The target is the phosphocarrier protein HPr from Mycoplasmatota.

Target sequence: MKEATFSIHYPYGMHARPATVLVAKANTFKSRITLTYRGNAVNMKSIMGVMSQGIPAKTPFKVAAEGVDEEAAILAIAGAIEDINSNL

Starting nanobody, numbered sequentially along the chain: QVQLQESGGGLVQAGGSLRLSCAASGTINISLLYGWYRQAPGKERELVAGIIIGEHIKYADSVKGRFTISRDNAKNTVYLQMNSLKPEDTAVYYCAVHLLVWGPSWNFKAYWGQGTQVTVSS

A model of the two together, with the target as the first chain:
């Protein structure tokens, strides 16, 4: 299992736009991918699960990946978050 | 742990060119972003150009077609070729590296250079 802590700098936080990008990226991997915020874990491959967390901007959340491609999954999600956070 | 040194800034007339270099010392394992930000007086720091993990290159809209970022992996150095410079490009240019650092949990860290002044006169 590989995990890392991230935040979204998009002003509305984990809103539809960043959530759609991240869920799409997560769905390209075989690993089980879990997003945890304030003790609530959701399937990161589920748009409704991710958006239901209501994660504010610049607020930490954890992503964990477990499976054959777990390291690649974390790196790809990190890259997608970096891309989201660098858009102004 | 990582130190960044910018060079190549200076004063140039509008329409001119400059090439910025950023050399990294220390160990760079996994860079999520390696590139350039700038900050003009009274403005917030903004991304100019960055190489994102997976060789994805991103440019600010205001510099597309005029600026080119490149990387020499053997030297741990990124370059910003700035052509057709305009007075609005006047800013302090900062090199930045965003790393994913390994440990019990993987963590994000950002490293910044001290900045190099670019001044474009009309």
């Amino acid at each position: 299992m590989k995990e890392a802590t991230f935040s979204i700098h998009y002003p509305y936080g984990m809103h539809a736009r960043p959530a759609t990008v991240l869920v799409a990226k997560a769905n390209t991997f075989k690993s089980r991918i879990t997003l945890t915020y304030r003790g609530n874990a959701v399937n990161m491959k589920s748009i409704m699960g991710v958006m239901s967390q209501g994660i504010p901007a610049k607020t930490p959340f954890k992503v964990a990946a477990e499976g054959v491609d777990e390291e690649a999954a974390i790196l790809a999600i990190a890259g997608a978050i970096e891309d989201i956070n660098s858009n102004l | 742990q990582v130190q960044l040194q910018e060079s190549g800034g200076g004063l140039v007339q509008a329409g001119g060119s400059l090439r910025l270099s950023c050399a990294a010392s220390g160990t760079i394992n996994i860079s999520l972003l390696y590139g350039w930000y700038r900050q003009a007086p009274g403005k917030e720091r903004e991304l100019v150009a960055g190489i994102i993990i997976g060789e994805h290159i991103k440019y600010a809209d205001s510099v597309k077609g005029r600026f080119t970022i490149s990387r020499d992996n053997a030297k741990n150095t990124v370059y910003l070729q700035m052509n057709s410079l305009k007075p609005e490009d006047t800013a302090v240019y900062y090199c930045a590296v965003h790393l994913l650092v390994w440990g019990p949990s993987w963590n994000f860290k950002a490293y910044w250079g001290q900045g190099t002044q670019v001044t474009v006169s009309s």

Every structure and every effect on binding described here is a computer prediction, not a measurement.

## Trial 1: L33K

The binder's Leu33, in CDR1, rests against the target's Glu82. What does L33K do?

Prediction: Binding improves in the model, and L33K enters the running best. Lys33 keeps the contact with Glu82, adds a salt bridge to it and hydrogen-bonds to the target's Ser86. The binder's Lys58 loses its own bond to Ser86, while its Phe108 gains contact with target Phe6 and Ala78. A positive charge probably suits this acidic spot better than a plain hydrocarbon.

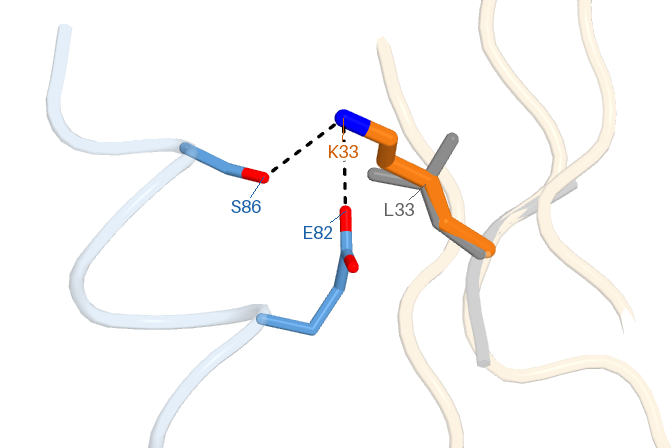
L33K beside target Glu82 and Ser86, with the old side chain gray, the new one orange and target residues blue. The close-ups each come from a single predicted structure, whose polar contacts are dashed; the description keeps to bonds found in a majority of the models.

## Trial 2: K58H

The binder's Lys58, in CDR2, forms a salt bridge with the target's Asp83, hydrogen-bonds to its backbone and touches Ser86. How does K58H fare?

Prediction: It is expected to be severely damaging, and no reliable complex emerges. Histidine is shorter and mostly uncharged, so it probably cannot maintain the salt bridge.

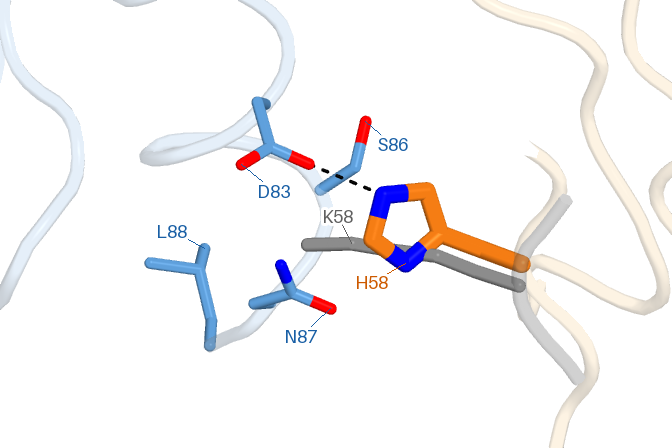
K58H with target Asp83, Ser86, Asn87 and Leu88.

## Trial 3: K58E

What if K58E reverses the charge of the same binder lysine, the partner of target Asp83?

Prediction: Modelled affinity is far lower, and the nanobody cannot be placed with confidence. Glutamate would likely turn attraction to Asp83 into repulsion. Lys58 stays.

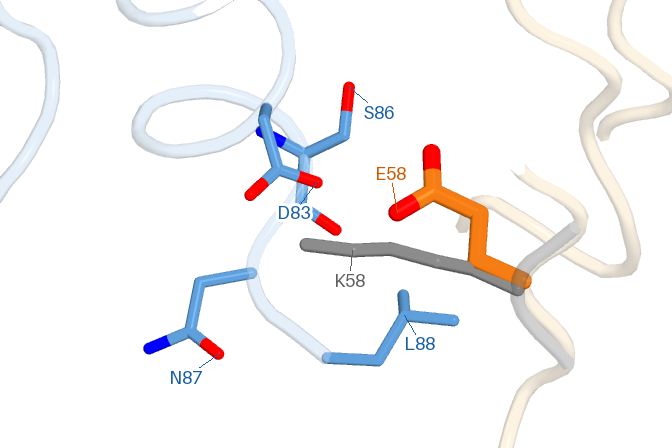
K58E overlaid on the earlier pose, with target Asp83, Ser86, Asn87 and Leu88.

## Trial 4: L32Y and K33E

The binder's Leu32 lies against target Ala78 and Glu82, and its Lys33 engages Glu82 and Ser86. What follows from L32Y with K33E?

Prediction: The pair is predicted to impair binding greatly, leaving the binding geometry uncertain. Glu33 may repel Glu82, and tyrosine may crowd the target helix, but their effects cannot be separated.

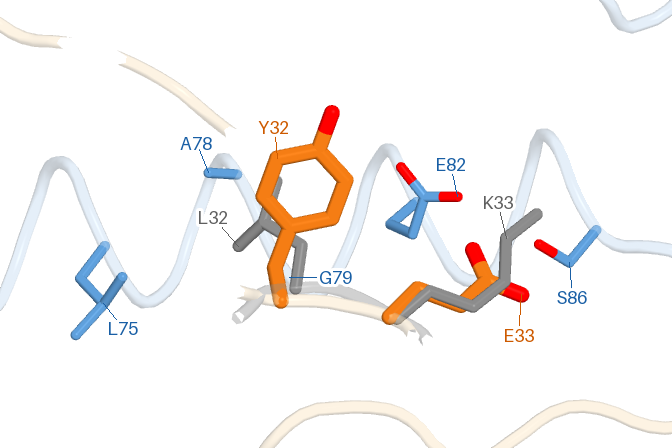
L32Y and K33E overlaid on the earlier pose, near target Ala78, Glu82 and Ser86.

## Trial 5: I52V

The binder's Ile52, in CDR2, contacts target Glu82 and Asp83. What happens when I52V removes one carbon?

Prediction: Computed affinity is lower, so Ile52 remains. Valine touches target Gly79 and Glu82 but not Asp83, and the binder's Lys58 loses contact with Ser86. The smaller side chain may fill this space less well.

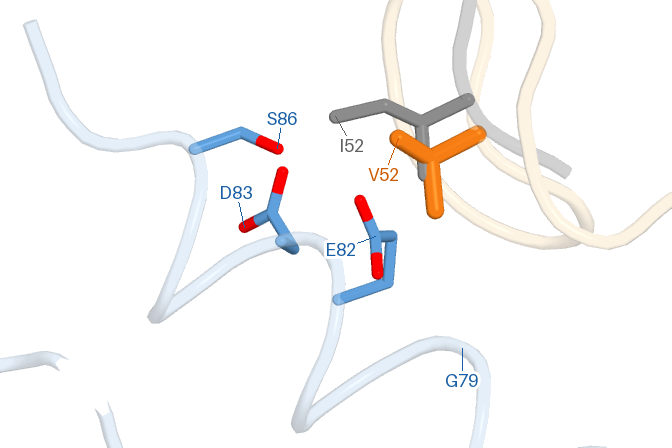
I52V with target Gly79, Glu82, Asp83 and Ser86.

## Trial 6: L32K

The binder's Leu32 sits on target Ala78 and Glu82. How does L32K, placing another positive charge near that glutamate, affect binding?

Prediction: The substitution is highly damaging in the model, which finds no dependable arrangement. This position may need nonpolar packing against Ala78, where burying a charge would be costly.

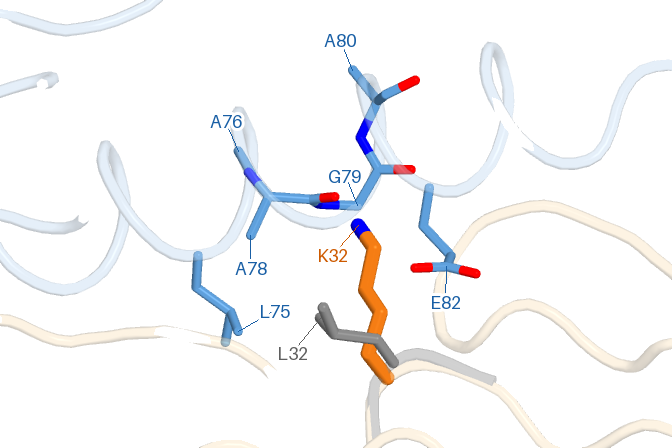
L32K overlaid on the earlier pose, near target Leu75, Ala78, Gly79 and Glu82.

## Trial 7: F108V

The binder's Phe108, in CDR3, presses against target Phe6 and Ala78. What is the effect of F108V?

Prediction: Expected affinity is much higher, and F108V joins the running best. Val108 still touches Phe6, while the binder's Trp106 gains contact with target Ala4 and a backbone-to-backbone hydrogen bond with Thr5. The binder's Lys33 loses its salt bridge. Removing the bulky ring may let CDR3 settle along the target's strand.

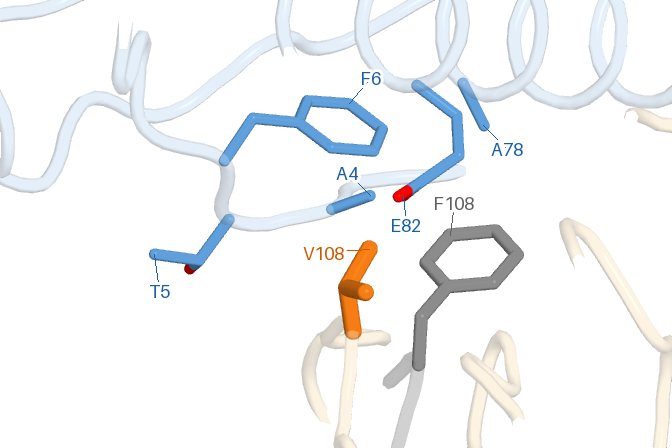
F108V with target Ala4, Thr5, Phe6, Ala78 and Glu82.

## Trial 8: I52W

In the running best, the binder's Ile52 touches target Asp83. What does the much larger side chain of I52W do?

Prediction: It is predicted to impair binding and is not kept. Tryptophan reaches target Glu82, Asp83 and Ser86, but the binder's Lys58 loses its hydrogen bond to the Asp83 backbone. Together with the valine result, this suggests a space that suits isoleucine's size.

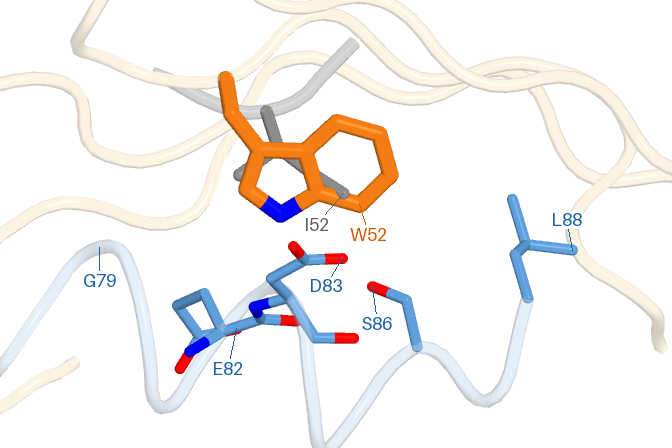
I52W with target Gly79, Glu82, Asp83, Ser86 and Leu88.

## Trial 9: S105T and V108I

The binder's Ser105 only grazes target Glu3, Ala4 and Thr5, and its Val108 contacts Phe6. What comes of enlarging both with S105T and V108I?

Prediction: The pair is predicted to be tolerated, with essentially no change, and the running best stands. Thr105 meets Glu3 and Ala4, and Ile108 touches Phe6 and target Glu82. The binder's Lys58 gains a hydrogen bond to target Asn87, but it and Lys33 each lose some packing, so gains and losses may cancel.

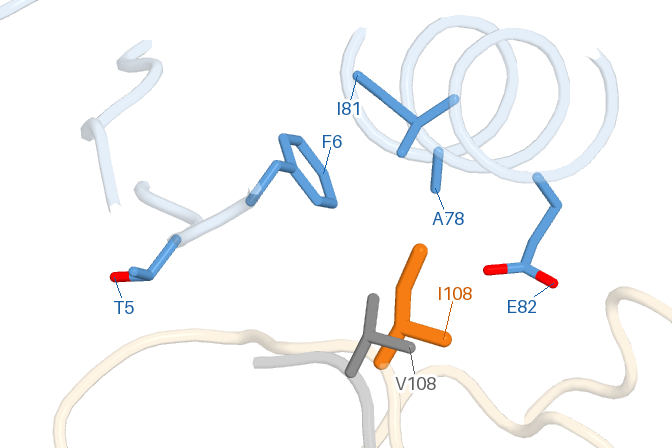
V108I with target Thr5, Phe6, Ala78, Ile81 and Glu82.

## Trial 10: L32Y and S105P

The binder's Leu32 contacts target Ala78 and Glu82, while its Ser105 skims the strand from Glu3 to Thr5. How do L32Y and S105P fare together?

Prediction: Computed affinity is far lower, with no trustworthy placement of the binder. Both variants containing Tyr32 fare badly, which hints at crowding, but neither isolates it. Proline could also distort CDR3.

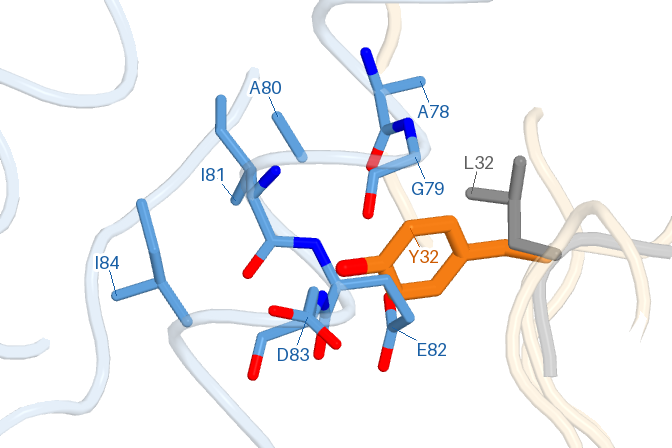
L32Y overlaid on the earlier pose, beside the target stretch from Ala78 to Ile84.

## Trial 11: Y59F and L100I

The binder's Tyr59 makes only faint contact with target Leu88, as its Leu100 does with Phe6, Leu75 and Ala78. What do Y59F and L100I change?

Prediction: Together they impair modelled binding and are dropped. Both new side chains remain peripheral, and Ile100 no longer reaches Phe6. The binder's Glu55 gains a salt bridge with target Lys25 but also approaches the like-charged Asp83, and its Lys33 loses packing against Glu82. These mixed shifts do not clearly explain the result.

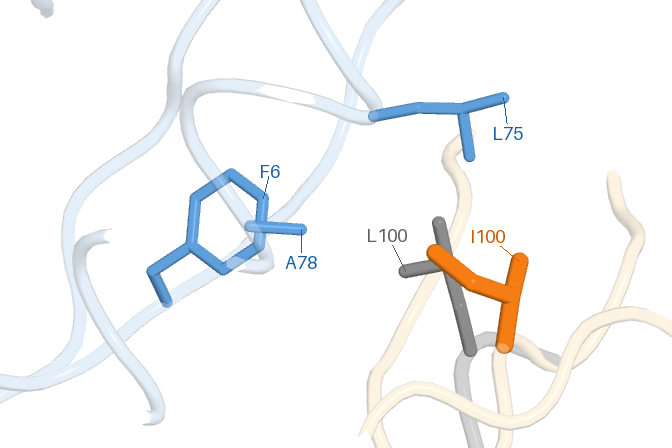
L100I with target Phe6, Leu75 and Ala78.

## Trial 12: H98L

The binder's His98, in CDR3, touches target Glu82 and hydrogen-bonds to it. What happens with H98L?

Prediction: The substitution is expected to be damaging, so His98 stays. Leucine keeps the contact but cannot form the bond. New polar links elsewhere, including a restored salt bridge from binder Lys33 to Glu82, do not compensate. The glutamate probably prefers a polar neighbor here.

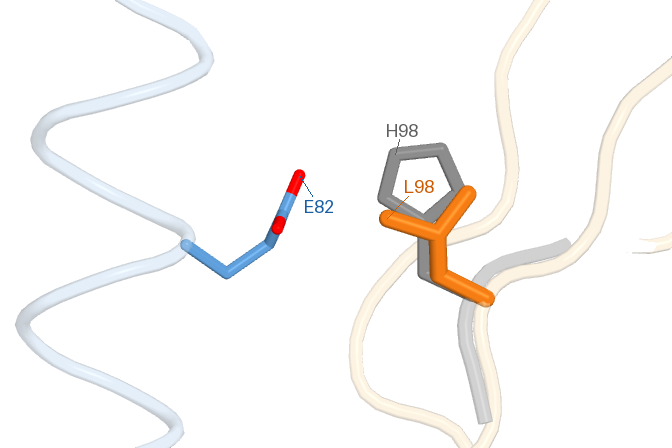
H98L with target Glu82.

## Trial 13: K33R and L100R

The binder's Lys33 touches target Glu82 and hydrogen-bonds to Ser86, while its Leu100 brushes Phe6, Leu75 and Ala78. What is the effect of K33R with L100R?

Prediction: Binding is greatly impaired in the model, and no convincing complex forms. Arg100 would bring charge to a nonpolar patch, and Arg33 may fit less well than lysine. Either could be responsible.

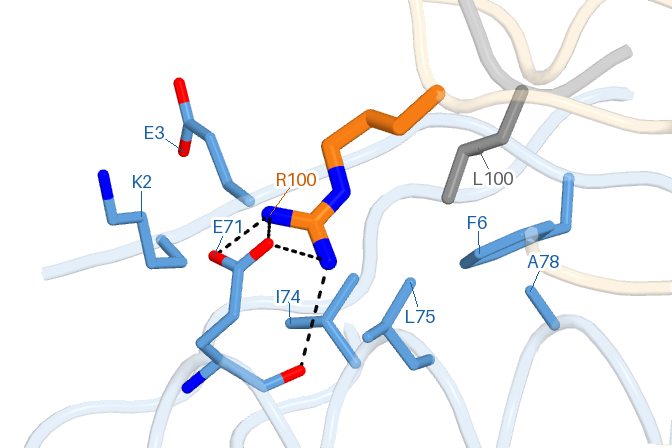
L100R with target residues including Phe6, Ile74, Leu75 and Ala78.

## Trial 14: G54R and H56G

In the binder's CDR2, Gly54 has no consistent target contact, and His56 only just reaches target Asp83. What do G54R and H56G do?

Prediction: The pair is predicted to be advantageous, and both enter the running best. Arg54 lies against target Ala72, Leu75 and Ala76, while Gly56 makes no lasting contact. The binder's Glu55 forms a salt bridge with target Lys25 and, like Ile52, gains contact with target Gly79, although binder Lys58 loses its bond to the Asp83 backbone. Arginine's reach, glycine's flexibility or both may help the loop cover the helix.

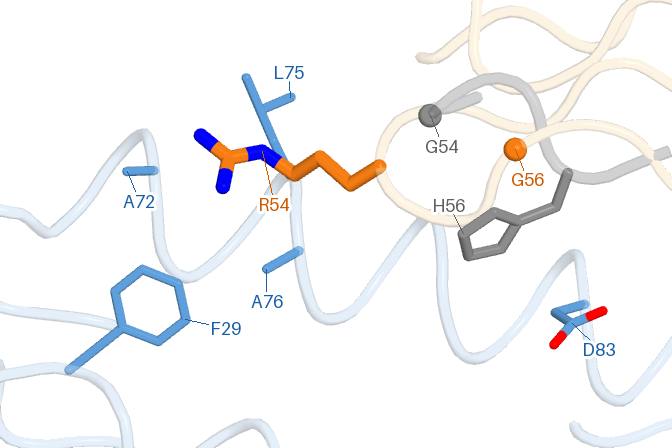
G54R and H56G with target Phe29, Ala72, Leu75, Ala76 and Asp83.

## Trial 15: I52K and V108H

The binder's Ile52 now contacts target Gly79, Glu82 and Asp83, and its Val108 meets Phe6. How does the design respond to I52K with V108H?

Prediction: Modelled affinity is far lower, and the binder's position becomes uncertain. Both substitutions put polar groups where hydrocarbon side chains were packed, which may cost more than the nearby acids can repay. Neither is tested alone.

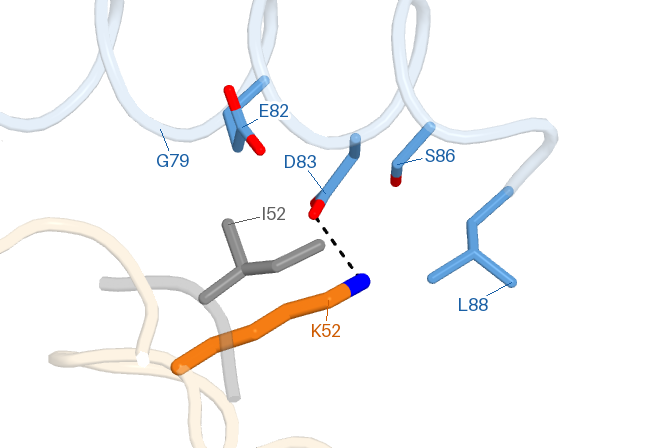
I52K with target Gly79, Glu82, Asp83, Ser86 and Leu88.

## Trial 16: E55G and S105T

The binder's Glu55 forms a salt bridge with target Lys25 and touches Gly79, Ala80 and the like-charged Asp83. Its Ser105 contacts target Glu3. What results from E55G with S105T?

Prediction: The combination is predicted to impair binding and is set aside. Gly55 loses hold of the target, while Thr105 hydrogen-bonds to Glu3 and touches Ala4. Since S105T appears in a tolerated pair in trial 9, losing Glu55 is the likelier cause, though this is not isolated.

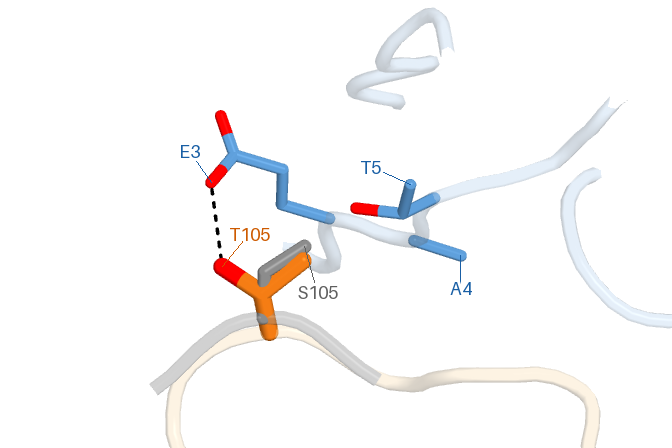
S105T with target Glu3, Ala4 and Thr5.

## Trial 17: K58R and S105G

The binder's Lys58 forms a salt bridge with target Asp83, and its Ser105 rests on Glu3. What results from K58R with S105G?

Prediction: Computed affinity is higher, and both substitutions are carried forward. Arg58 keeps the salt bridge, while Gly105 has no stable contact. At target Glu82, the binder's Lys33 regains its salt bridge and His98 loses its hydrogen bond. Binder Trp106 gives up contact with target Lys2 and its backbone bond to Glu3. Arginine preserves the long, positive side chain that position 58 seems to need, but the contacts do not show which substitution brings the gain.

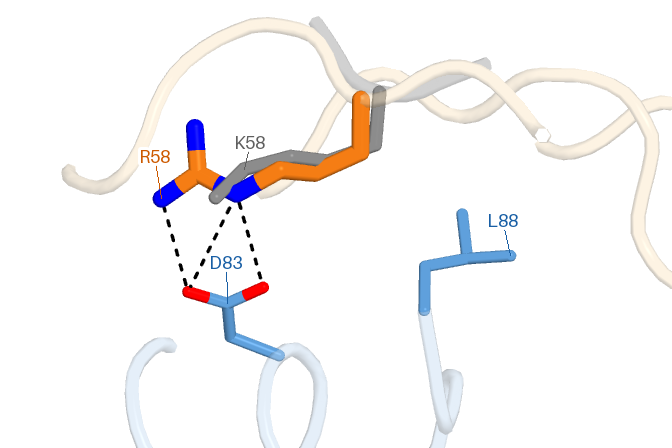
K58R with target Asp83 and Leu88.

## Trial 18: I53G

The binder's Ile53, in CDR2, lies against target Leu75. What happens when I53G removes its side chain?

Prediction: The substitution is expected to be severely damaging, so Ile53 stays. Gly53 no longer engages the target. The binder's Arg54 also loses Leu75, its Ile52 loses target Gly79, and its Lys33 loses the salt bridge. Ile53 probably serves as a hydrophobic anchor that positions the loop.

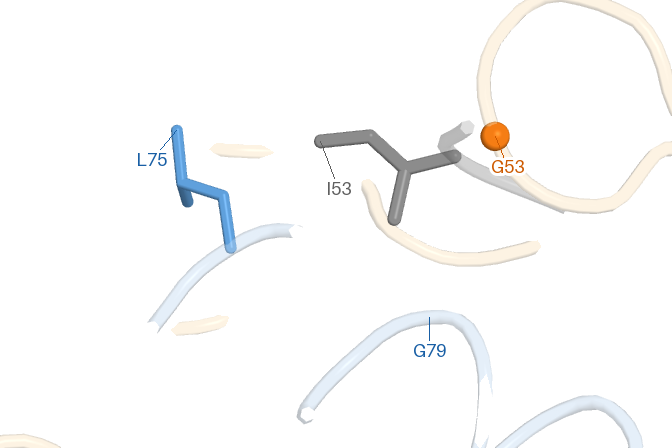
I53G with target Leu75 and Gly79.

## What the predictions favor

The best design overall carries L33K, G54R, H56G, K58R, S105G and F108V. Its predicted affinity is far higher than that of the starting nanobody, and its interface is modelled with confidence.

Final sequence: QVQLQESGGGLVQAGGSLRLSCAASGTINISLKYGWYRQAPGKERELVAGIIIREGIRYADSVKGRFTISRDNAKNTVYLQMNSLKPEDTAVYYCAVHLLVWGPGWNVKAYWGQGTQVTVSS

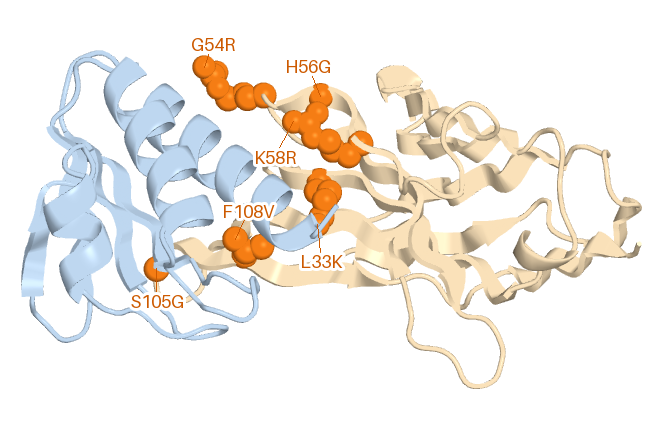
The whole final complex, with the target pale blue, the binder pale orange and side chains that differ from the start as orange spheres.

The predictions favor long, positive side chains facing the acidic residues of the target helix: binder Lys33 at Glu82, and arginine or lysine at position 58 opposite Asp83. The binder's polar His98 beside Glu82, and its Glu55 paired with target Lys25, also appear worth keeping.

Along the same helix, they favor aliphatic packing, with binder Leu32 on Ala78, Ile52 on Gly79 and Ile53 on Leu75, extended by binder Arg54 over Leu75 and Ala76. At the target's strand, they prefer a compact hydrophobic residue such as valine at binder position 108 against Phe6, with the backbone of binder Trp106 bonded to Thr5.

The predictions argue against histidine or glutamate at binder position 58, shrinking or greatly enlarging Ile52, and removing the Ile53 side chain. They also discourage adding positive charge simply because the helix is acidic: lysine is predicted to improve binding at position 33 and to impair it greatly at position 32, just one residue away.